Designing a minibinder against a tautomerase family protein

The target is a tautomerase family protein from Shinella.

Target sequence: MPHVILKMIEGRSEEQKRALAEALTQAVTASLGCGEDLVSVAIEDVKDEEWMARVFVPDIQQRSDTIYRMPGYGPED

Starting binder, 69 residues: GRLRVNAPPAFAVRLLGGARFSEATLRRLLRNVSRAVTEVYAREVLSAEELRRLLRKTSVTVELDPNSQ

Predicted starting complex, target first:
Amino acid sequence: MPHVILKMIEGRSEEQKRALAEALTQAVTASLGCGEDLVSVAIEDVKDEEWMARVFVPDIQQRSDTIYRMPGYGPED
Amino acid sequence: GRLRVNAPPAFAVRLLGGARFSEATLRRLLRNVSRAVTEVYAREVLSAEELRRLLRKTSVTVELDPNSQ
Repeated sequence: MPHVILKMIEGRSEEQKRALAEALTQAVTASLGCGEDLVSVAIEDVKDEEWMARVFVPDIQQRSDTIYRMPGYGPED
Repeated sequence: GRLRVNAPPAFAVRLLGGARFSEATLRRLLRNVSRAVTEVYAREVLSAEELRRLLRKTSVTVELDPNSQ
């Protein structure tokens, strides 16, 4: 069962978050051909000042072997 | 100006546990996830610059196999 975790800077409305969850569900369903009931989506707000320590370093920099798309920024940014 | 998206803006996407899926399926998943997030954001921003700022700090992880964690 696919599980999607979206991490984003806080400040988006609940309406936008629900739209993101629905859009992500449909993207997974269309790509995998699975039923929507099998897809789960979690959305996590992250404070701007905590992004590098809580998301970039642990998830992207230290796990780069699993990244299929790199962000447009790096440590030197 | 009108917001235009020529190619998926770069934001982090991780695919976990994809060993049972073909490369074509994983590429389609990456493309569809990227497009989904970008299009939702684009509906609420007024410029390509604002869209880029939102996408720079967006991270999506798709876990395809519950035993891969």

Every structure and every binding outcome below is computed from modelled complexes of target and binder, and none has been measured.

Round 1. The changes are V13T + R14F, side by side on the binder's first strand. V13 pairs through its backbone with target Y68 and R69 and rests on R69. R14 lies against target D59, T66 and I67, with the like-charged R63 nearby. The variant comes out level with the incumbent in the prediction, so the incumbent stays. F14 now covers I60 and I67, while T13 only grazes M70 and the neighbouring L15 loses its backbone pairing with T66. The new aromatic contact may offset those losses.

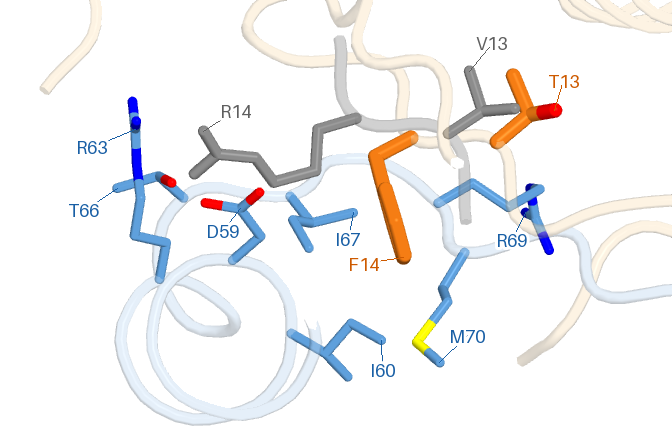
Close-up of R14F and V13T near target D59, I60, R63, T66, I67, R69 and M70, with the old side chains gray, the new ones orange and the target's residues blue. Only one of the repeated predictions is pictured each time, with dashes for its possible hydrogen bonds; the discussion ignores those that don't recur across predictions.

Round 2. The changes are A10L + R28K + S59A. A10, on strand 1, only brushes target M70, P71 and G72. R28, on helix 1, hydrogen-bonds through its side chain to the backbone of S31. S59, on strand 2, pairs its backbone with K7 and touches W51. By the score there is no real difference, and the incumbent stays. L10 now rests on P71 and G72, K28 bonds to the backbone of A30 instead, and A59 keeps both of the old contacts. Lysine preserves the positive charge at 28, which probably helps that swap pass.

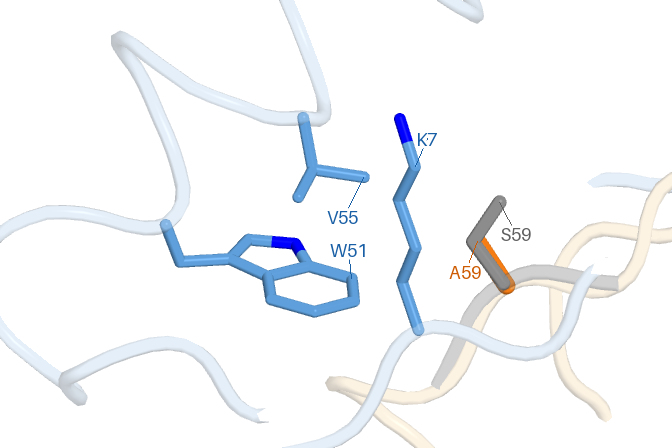
Close-up of S59A near target K7, W51 and V55.

Round 3. The changes are T58Y + E63N, both on strand 2. T58 barely meets target L6, K7 and W51; E63 pairs its backbone with H3 and also rests on it. The variant is a poorer predicted binder, and the incumbent stays. Y58 gains contact with L6 and M8, but the binder's Y41 gives up M8 for R12, and N63 keeps only the backbone pairing. The bulky new ring may be crowding Y41, though the two changes cannot be told apart.

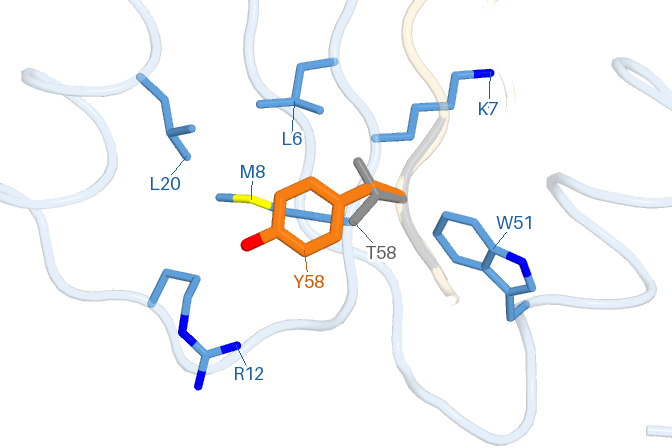
Close-up of T58Y near target L6, K7, M8, R12, L20 and W51.

Round 4. The changes are L30N + S34P, one turn apart on helix 1. L30 rests on target Y68, and S34 hydrogen-bonds to R69. The modelled interface deteriorates badly, and the incumbent stays. The variant cannot be placed with confidence, so there are no new contacts to read. Proline lacks the backbone hydrogen that helices rely on, so P34 may disturb the helix, but N30 could also contribute.

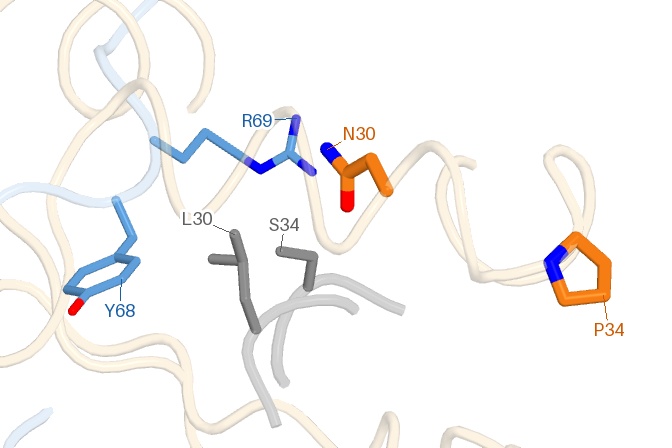
L30N and S34P laid onto the earlier design's pose, near target Y68 and R69.

Round 5. The changes are L29Y + V33S + Y41M, all on helix 1. L29 lies against target V28 and S31, V33 just reaches L24 and A27, and Y41 rests on M8 and L20. The variant is far inferior by the score, and the incumbent stays. Again the model settles on no trustworthy arrangement. Tyrosine is larger than leucine and may not fit at 29, but this round cannot separate the three changes.

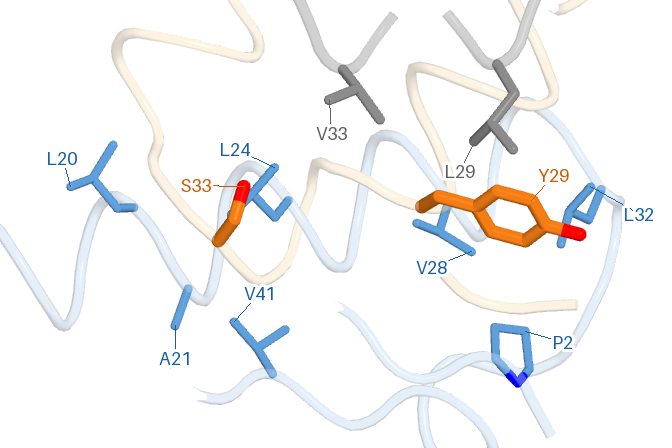
L29Y and V33S laid onto the earlier design's pose, near target P2, L20, A21, L24, V28, L32 and V41.

Round 6. The changes are V33W + Y41S. As before, V33 makes only light contact with target L24 and A27, while Y41 covers M8 and L20. This pair is predicted to weaken binding greatly, and the incumbent stays. W33 does gain contact with A27 and V28, but S41 only skims Q16 and L20, and the binder's E44 trades its hydrogen bond with Q16 for one with S13. Serine is probably too small and polar to replace tyrosine here, although W33 may share the blame.

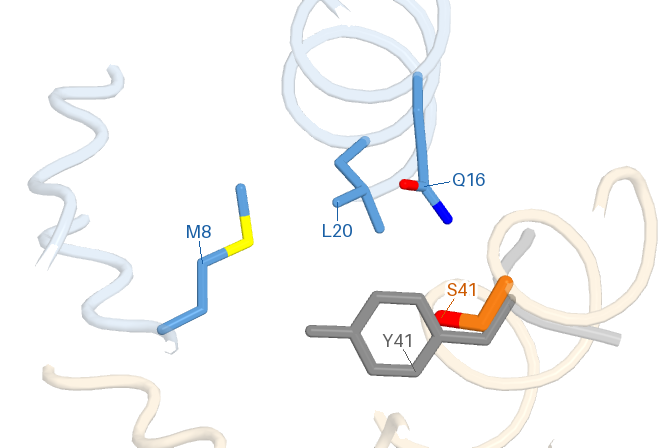
Close-up of Y41S near target M8, Q16 and L20.

Round 7. The changes are N32R + L54K. N32, on helix 1, rests on target A27 and hydrogen-bonds to S31; L54, on helix 2, barely touches R12. The prediction puts the variant on a par with the incumbent, which stays. R32 loses the hydrogen bond but spreads over A27 and A30, and K54 lies against R12 despite the like charge. Arginine's longer side chain may make up for the lost bond.

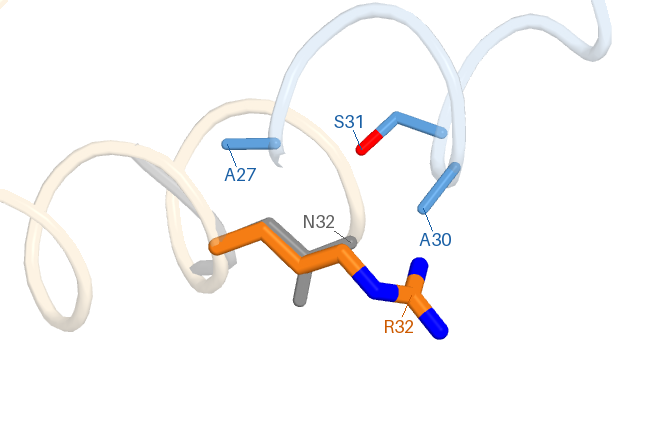
Close-up of N32R near target A27, A30 and S31.

Round 8. The changes are V13I + R14S + Y41M. V13 and R14 have the strand contacts described in round 1, and Y41 rests on target M8 and L20. The predicted binding is about the same, and the incumbent stays. I13 repeats valine's contacts, S14 hydrogen-bonds to T66, and M41 still reaches M8 and L20. Methionine is large and nonpolar, which likely suits those neighbours. M41 is therefore unlikely to explain the collapse in round 5 by itself.

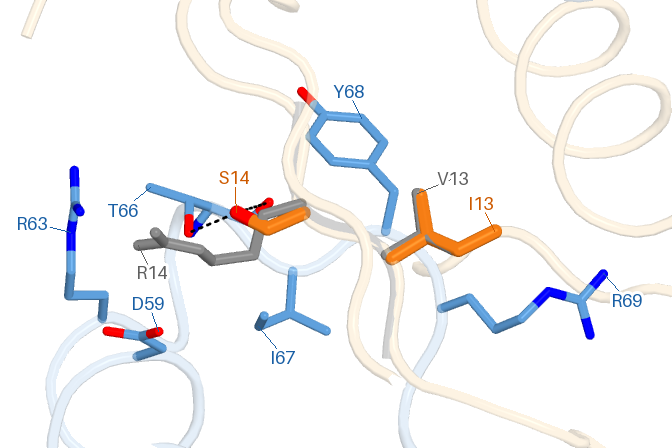
Close-up of R14S and V13I near target D59, R63, T66, I67, Y68 and R69.

Round 9. The changes are F11E + S59T. F11, on strand 1, lightly touches target R69, M70 and P71; S59 pairs its backbone with K7 and meets W51. Neither design comes out ahead in the prediction, and the incumbent stays. E11 only brushes R69, with no salt bridge modelled. T59 keeps both old contacts and adds V55, probably through its extra methyl group. Elsewhere, the hydrogen bonds from S34 to R69 and from E44 to Q16 disappear.

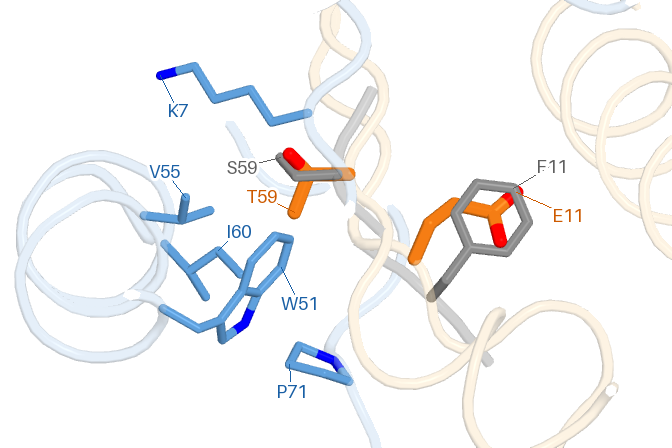
Close-up of S59T and F11E near target K7, W51, V55, I60 and P71.

Round 10. The changes are L30E + L64Q. L30 rests on target Y68 from helix 1, and L64, near the end of strand 2, barely meets L32. The variant is a better predicted binder, so both changes carry forward in a new incumbent. E30 forms a salt bridge with R69, and Q64 hydrogen-bonds through its side chain to the backbone of M1. Backbone pairing with Y68 and R69 passes from V13 to F11. The opposite charges at E30 and R69 offer a likely reason, but Q64's share is unknown.

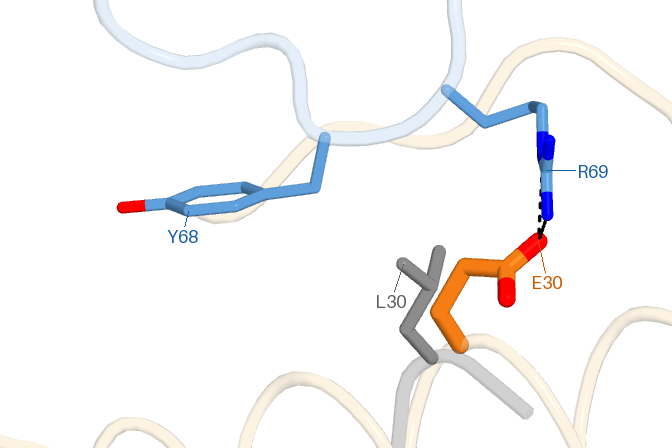
Close-up of L30E near target Y68 and R69.

Round 11. The changes are N32W + V40I + Y41E, all on helix 1. N32 touches target A27 and bonds to S31, V40 rests on A19 and L20, and Y41 on M8 and L20. The variant falls far behind in the prediction, and the incumbent stays. No reliable placement emerges, so its contacts cannot be compared. A charged glutamate is a poor match for M8 and L20, which may matter, but W32 and I40 are not cleared.

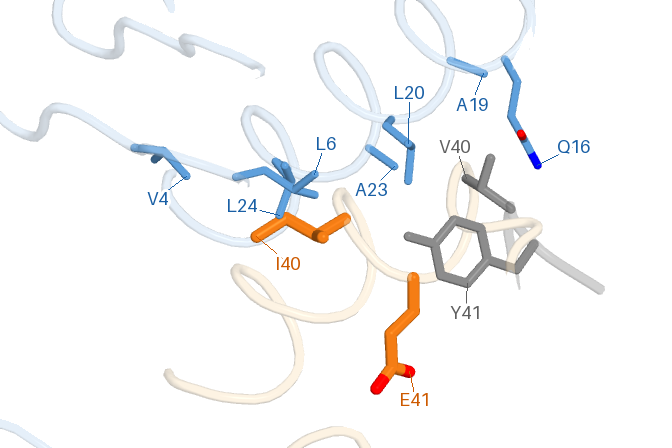
V40I and Y41E laid onto the earlier design's pose, near target V4, L6, Q16, A19, L20, A23 and L24.

Round 12. The changes are P8K + L46K + Q64L. P8, in the loop before strand 1, rests on target R69; L46, in a loop, has no lasting contact; Q64 bonds to the backbone of M1. The modelled interface improves, and all three changes carry forward in the new incumbent. L64, the original residue restored, now rests on P2, a sensible match of nonpolar groups. K8 still lies against R69 despite the like charge, and K46 touches nothing steadily, so the contacts do not show what the lysines add.

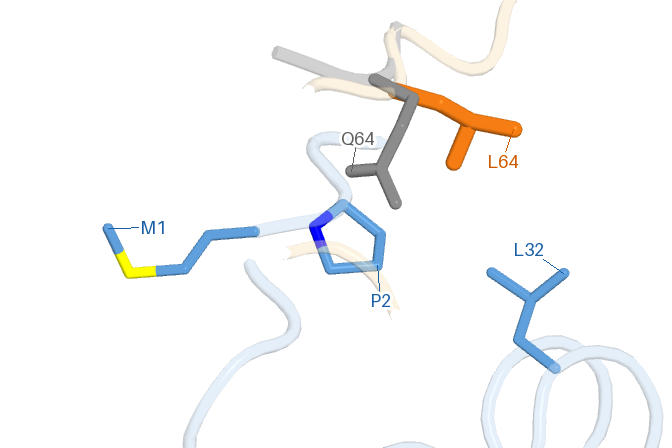
Close-up of Q64L near target M1, P2 and L32.

Round 13. The changes are K57W + Q69W. K57, in the loop before strand 2, rests on target I9 and W51 and forms a salt bridge with D48. Q69, the last residue, just meets L32 and C34. The variant is a far poorer predicted binder, and the incumbent stays. W57 loses the salt bridge but touches I9, W51 and Y73 and pairs its backbone with I9, while W69 moves onto M1. The strand pairing also shifts from F11 back to V13. These contacts do not plainly explain so large a drop.

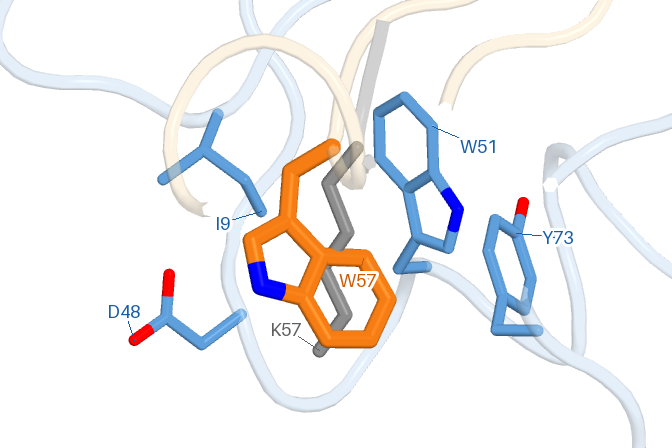
Close-up of K57W near target I9, D48, W51 and Y73.

Round 14. The changes are E44K + N67L. E44, on helix 1, hydrogen-bonds to target Q16 and rests on it; N67, in the tail, pairs its backbone with M1. Binding is predicted to weaken greatly, and the incumbent stays. The whole binder takes up a different pose, in which K44 hardly meets Q16 and L67 has no steady partner. Losing the tail's pairing with M1 may contribute, but either change could be responsible.

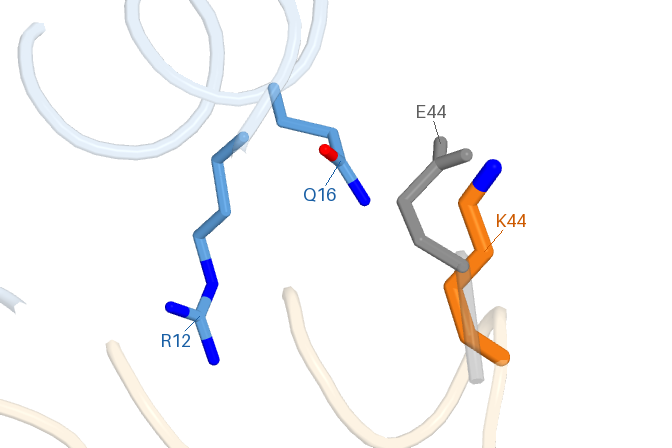
Close-up of E44K near target R12 and Q16.

Round 15. The changes are E30D + V37I, both on helix 1. E30 has its salt bridge with target R69, and V37 rests on L20 and L24. The score barely separates the variant from the incumbent, which stays. D30 keeps the salt bridge and I37 keeps both leucines, though Y41 loses M8, and T58 and V60 lose L6. Keeping the negative charge at 30 probably matters more than the exact length of the side chain.

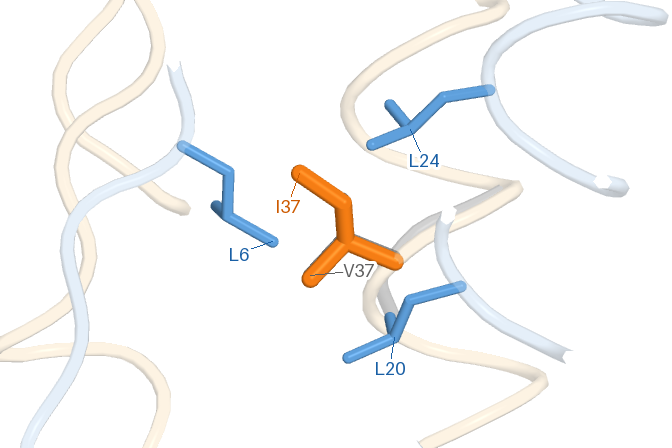
Close-up of V37I near target L6, L20 and L24.

Round 16. The changes are L15M + Y41F + K46E. Y41 rests on target M8 and L20, whereas L15 and K46 have no steady partner. The variant is neither superior nor inferior by the score, and the incumbent stays. F41 holds M8 and L20 and adds R12, M15 grazes Y68, and E46 still touches nothing. At 41, nonpolar bulk seems to count for more than tyrosine's hydroxyl.

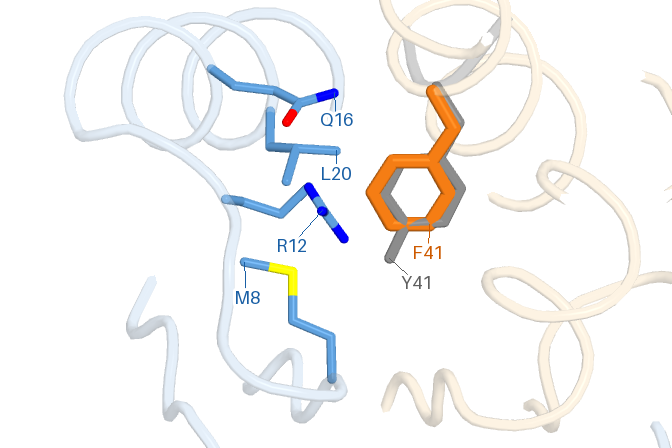
Close-up of Y41F near target M8, R12, Q16 and L20.

Round 17. The changes are L29I + A36S + N67G. L29 lies against target V28 and S31, A36 against A23, and N67 pairs its backbone with M1. The modelled interface deteriorates severely, and the incumbent stays. I29 shifts to S31 and L32, S36 still meets A23, and G67 loses M1, while K8 comes away from R69. Glycine's flexibility may loosen the tail, but the three changes are not separated.

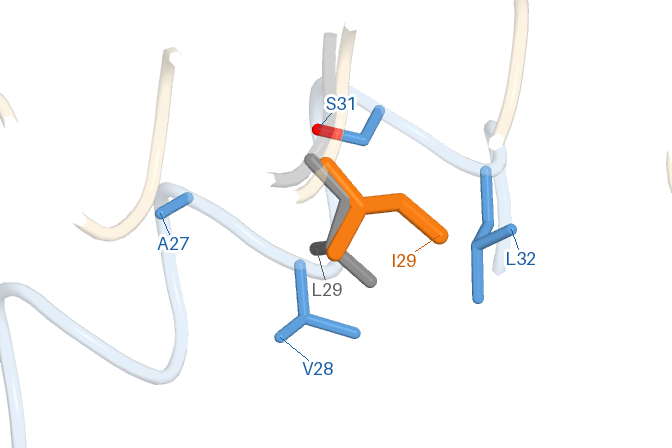
Close-up of L29I near target A27, V28, S31 and L32.

Round 18. The changes are A36I + K57W. A36 rests on target A23, and K57 again touches I9 and W51 and forms its salt bridge with D48. The variant matches the incumbent in the prediction, and the incumbent stays. I36 reaches A27 as well as A23, and W57 makes the same contacts as in round 13. This time the binder's R53 forms a salt bridge with D48, which may compensate for the lost lysine. W57 can evidently be tolerated, so W69 becomes the stronger suspect for round 13.

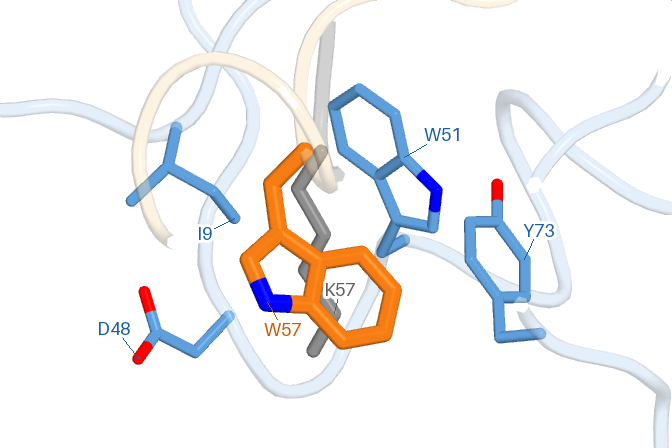
Close-up of K57W, here made together with A36I, near target I9, D48, W51 and Y73.

Round 19. The changes are F11L + E23P + E63R. F11 pairs its backbone with target Y68 and R69 and rests on Y68; E23, on helix 1, only grazes Y68; E63 pairs its backbone with H3 and rests on it. Predicted binding is essentially unchanged, and the incumbent stays. L11 keeps the pairing but not the side-chain contact, P23 has no steady partner, and R63 keeps both contacts with H3. Backbone pairing depends little on side-chain identity, which may be why these swaps pass.

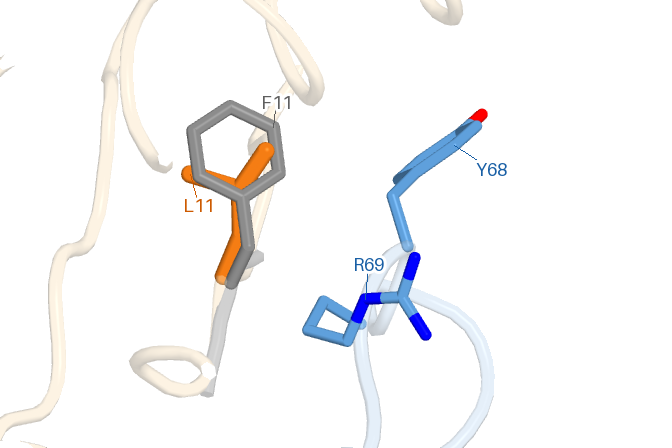
Close-up of F11L near target Y68 and R69.

The best design overall is the one from round 12. It is far superior to the starting design by the score, and differs from it by P8K + L30E + L46K, since position 64 has returned to leucine.

Final binder: GRLRVNAKPAFAVRLLGGARFSEATLRRLERNVSRAVTEVYAREVKSAEELRRLLRKTSVTVELDPNSQ

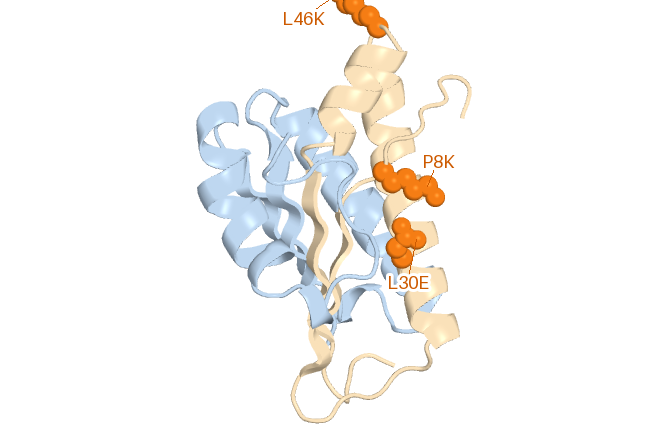
The whole final complex, with the target pale blue, the binder pale orange, and the side chains that differ from the start shown as orange spheres.

What this target wants from a binder

The predictions favor a helix that sets nonpolar side chains against the target's own helices. Position 41 needs nonpolar bulk for target M8 and L20: tyrosine, phenylalanine and methionine all serve, while serine and glutamate appear only in variants that fall far behind. Position 37 accepts valine or isoleucine against L20 and L24, and 36 accepts alanine or isoleucine against A23. Leucine is the safe choice at 29, since both replacements sit in failed combinations.

At the end of that helix nearer R69, position 30 favors a negative charge. Glutamate arrives with a gain, and aspartate holds it. Lysine at 8 and 46 belongs to the best design, but its benefit is unexplained, and glutamate at 46 does as well.

The binder's strands hold on largely through their backbones, so side chains at 13, 14 and 59 can vary widely. Position 57 suits lysine, which pairs with D48, although tryptophan can be tolerated. Leucine at 64 suits P2. In the tail, keep asparagine at 67, whose backbone pairs with M1; both variants that lose this pairing do much worse, though each carries other changes.

Avoid small or charged residues at 41, and be wary of proline at 34, changes at 33 and tryptophan at 69. The evidence against these last three comes only from combined changes, so each deserves a test of its own.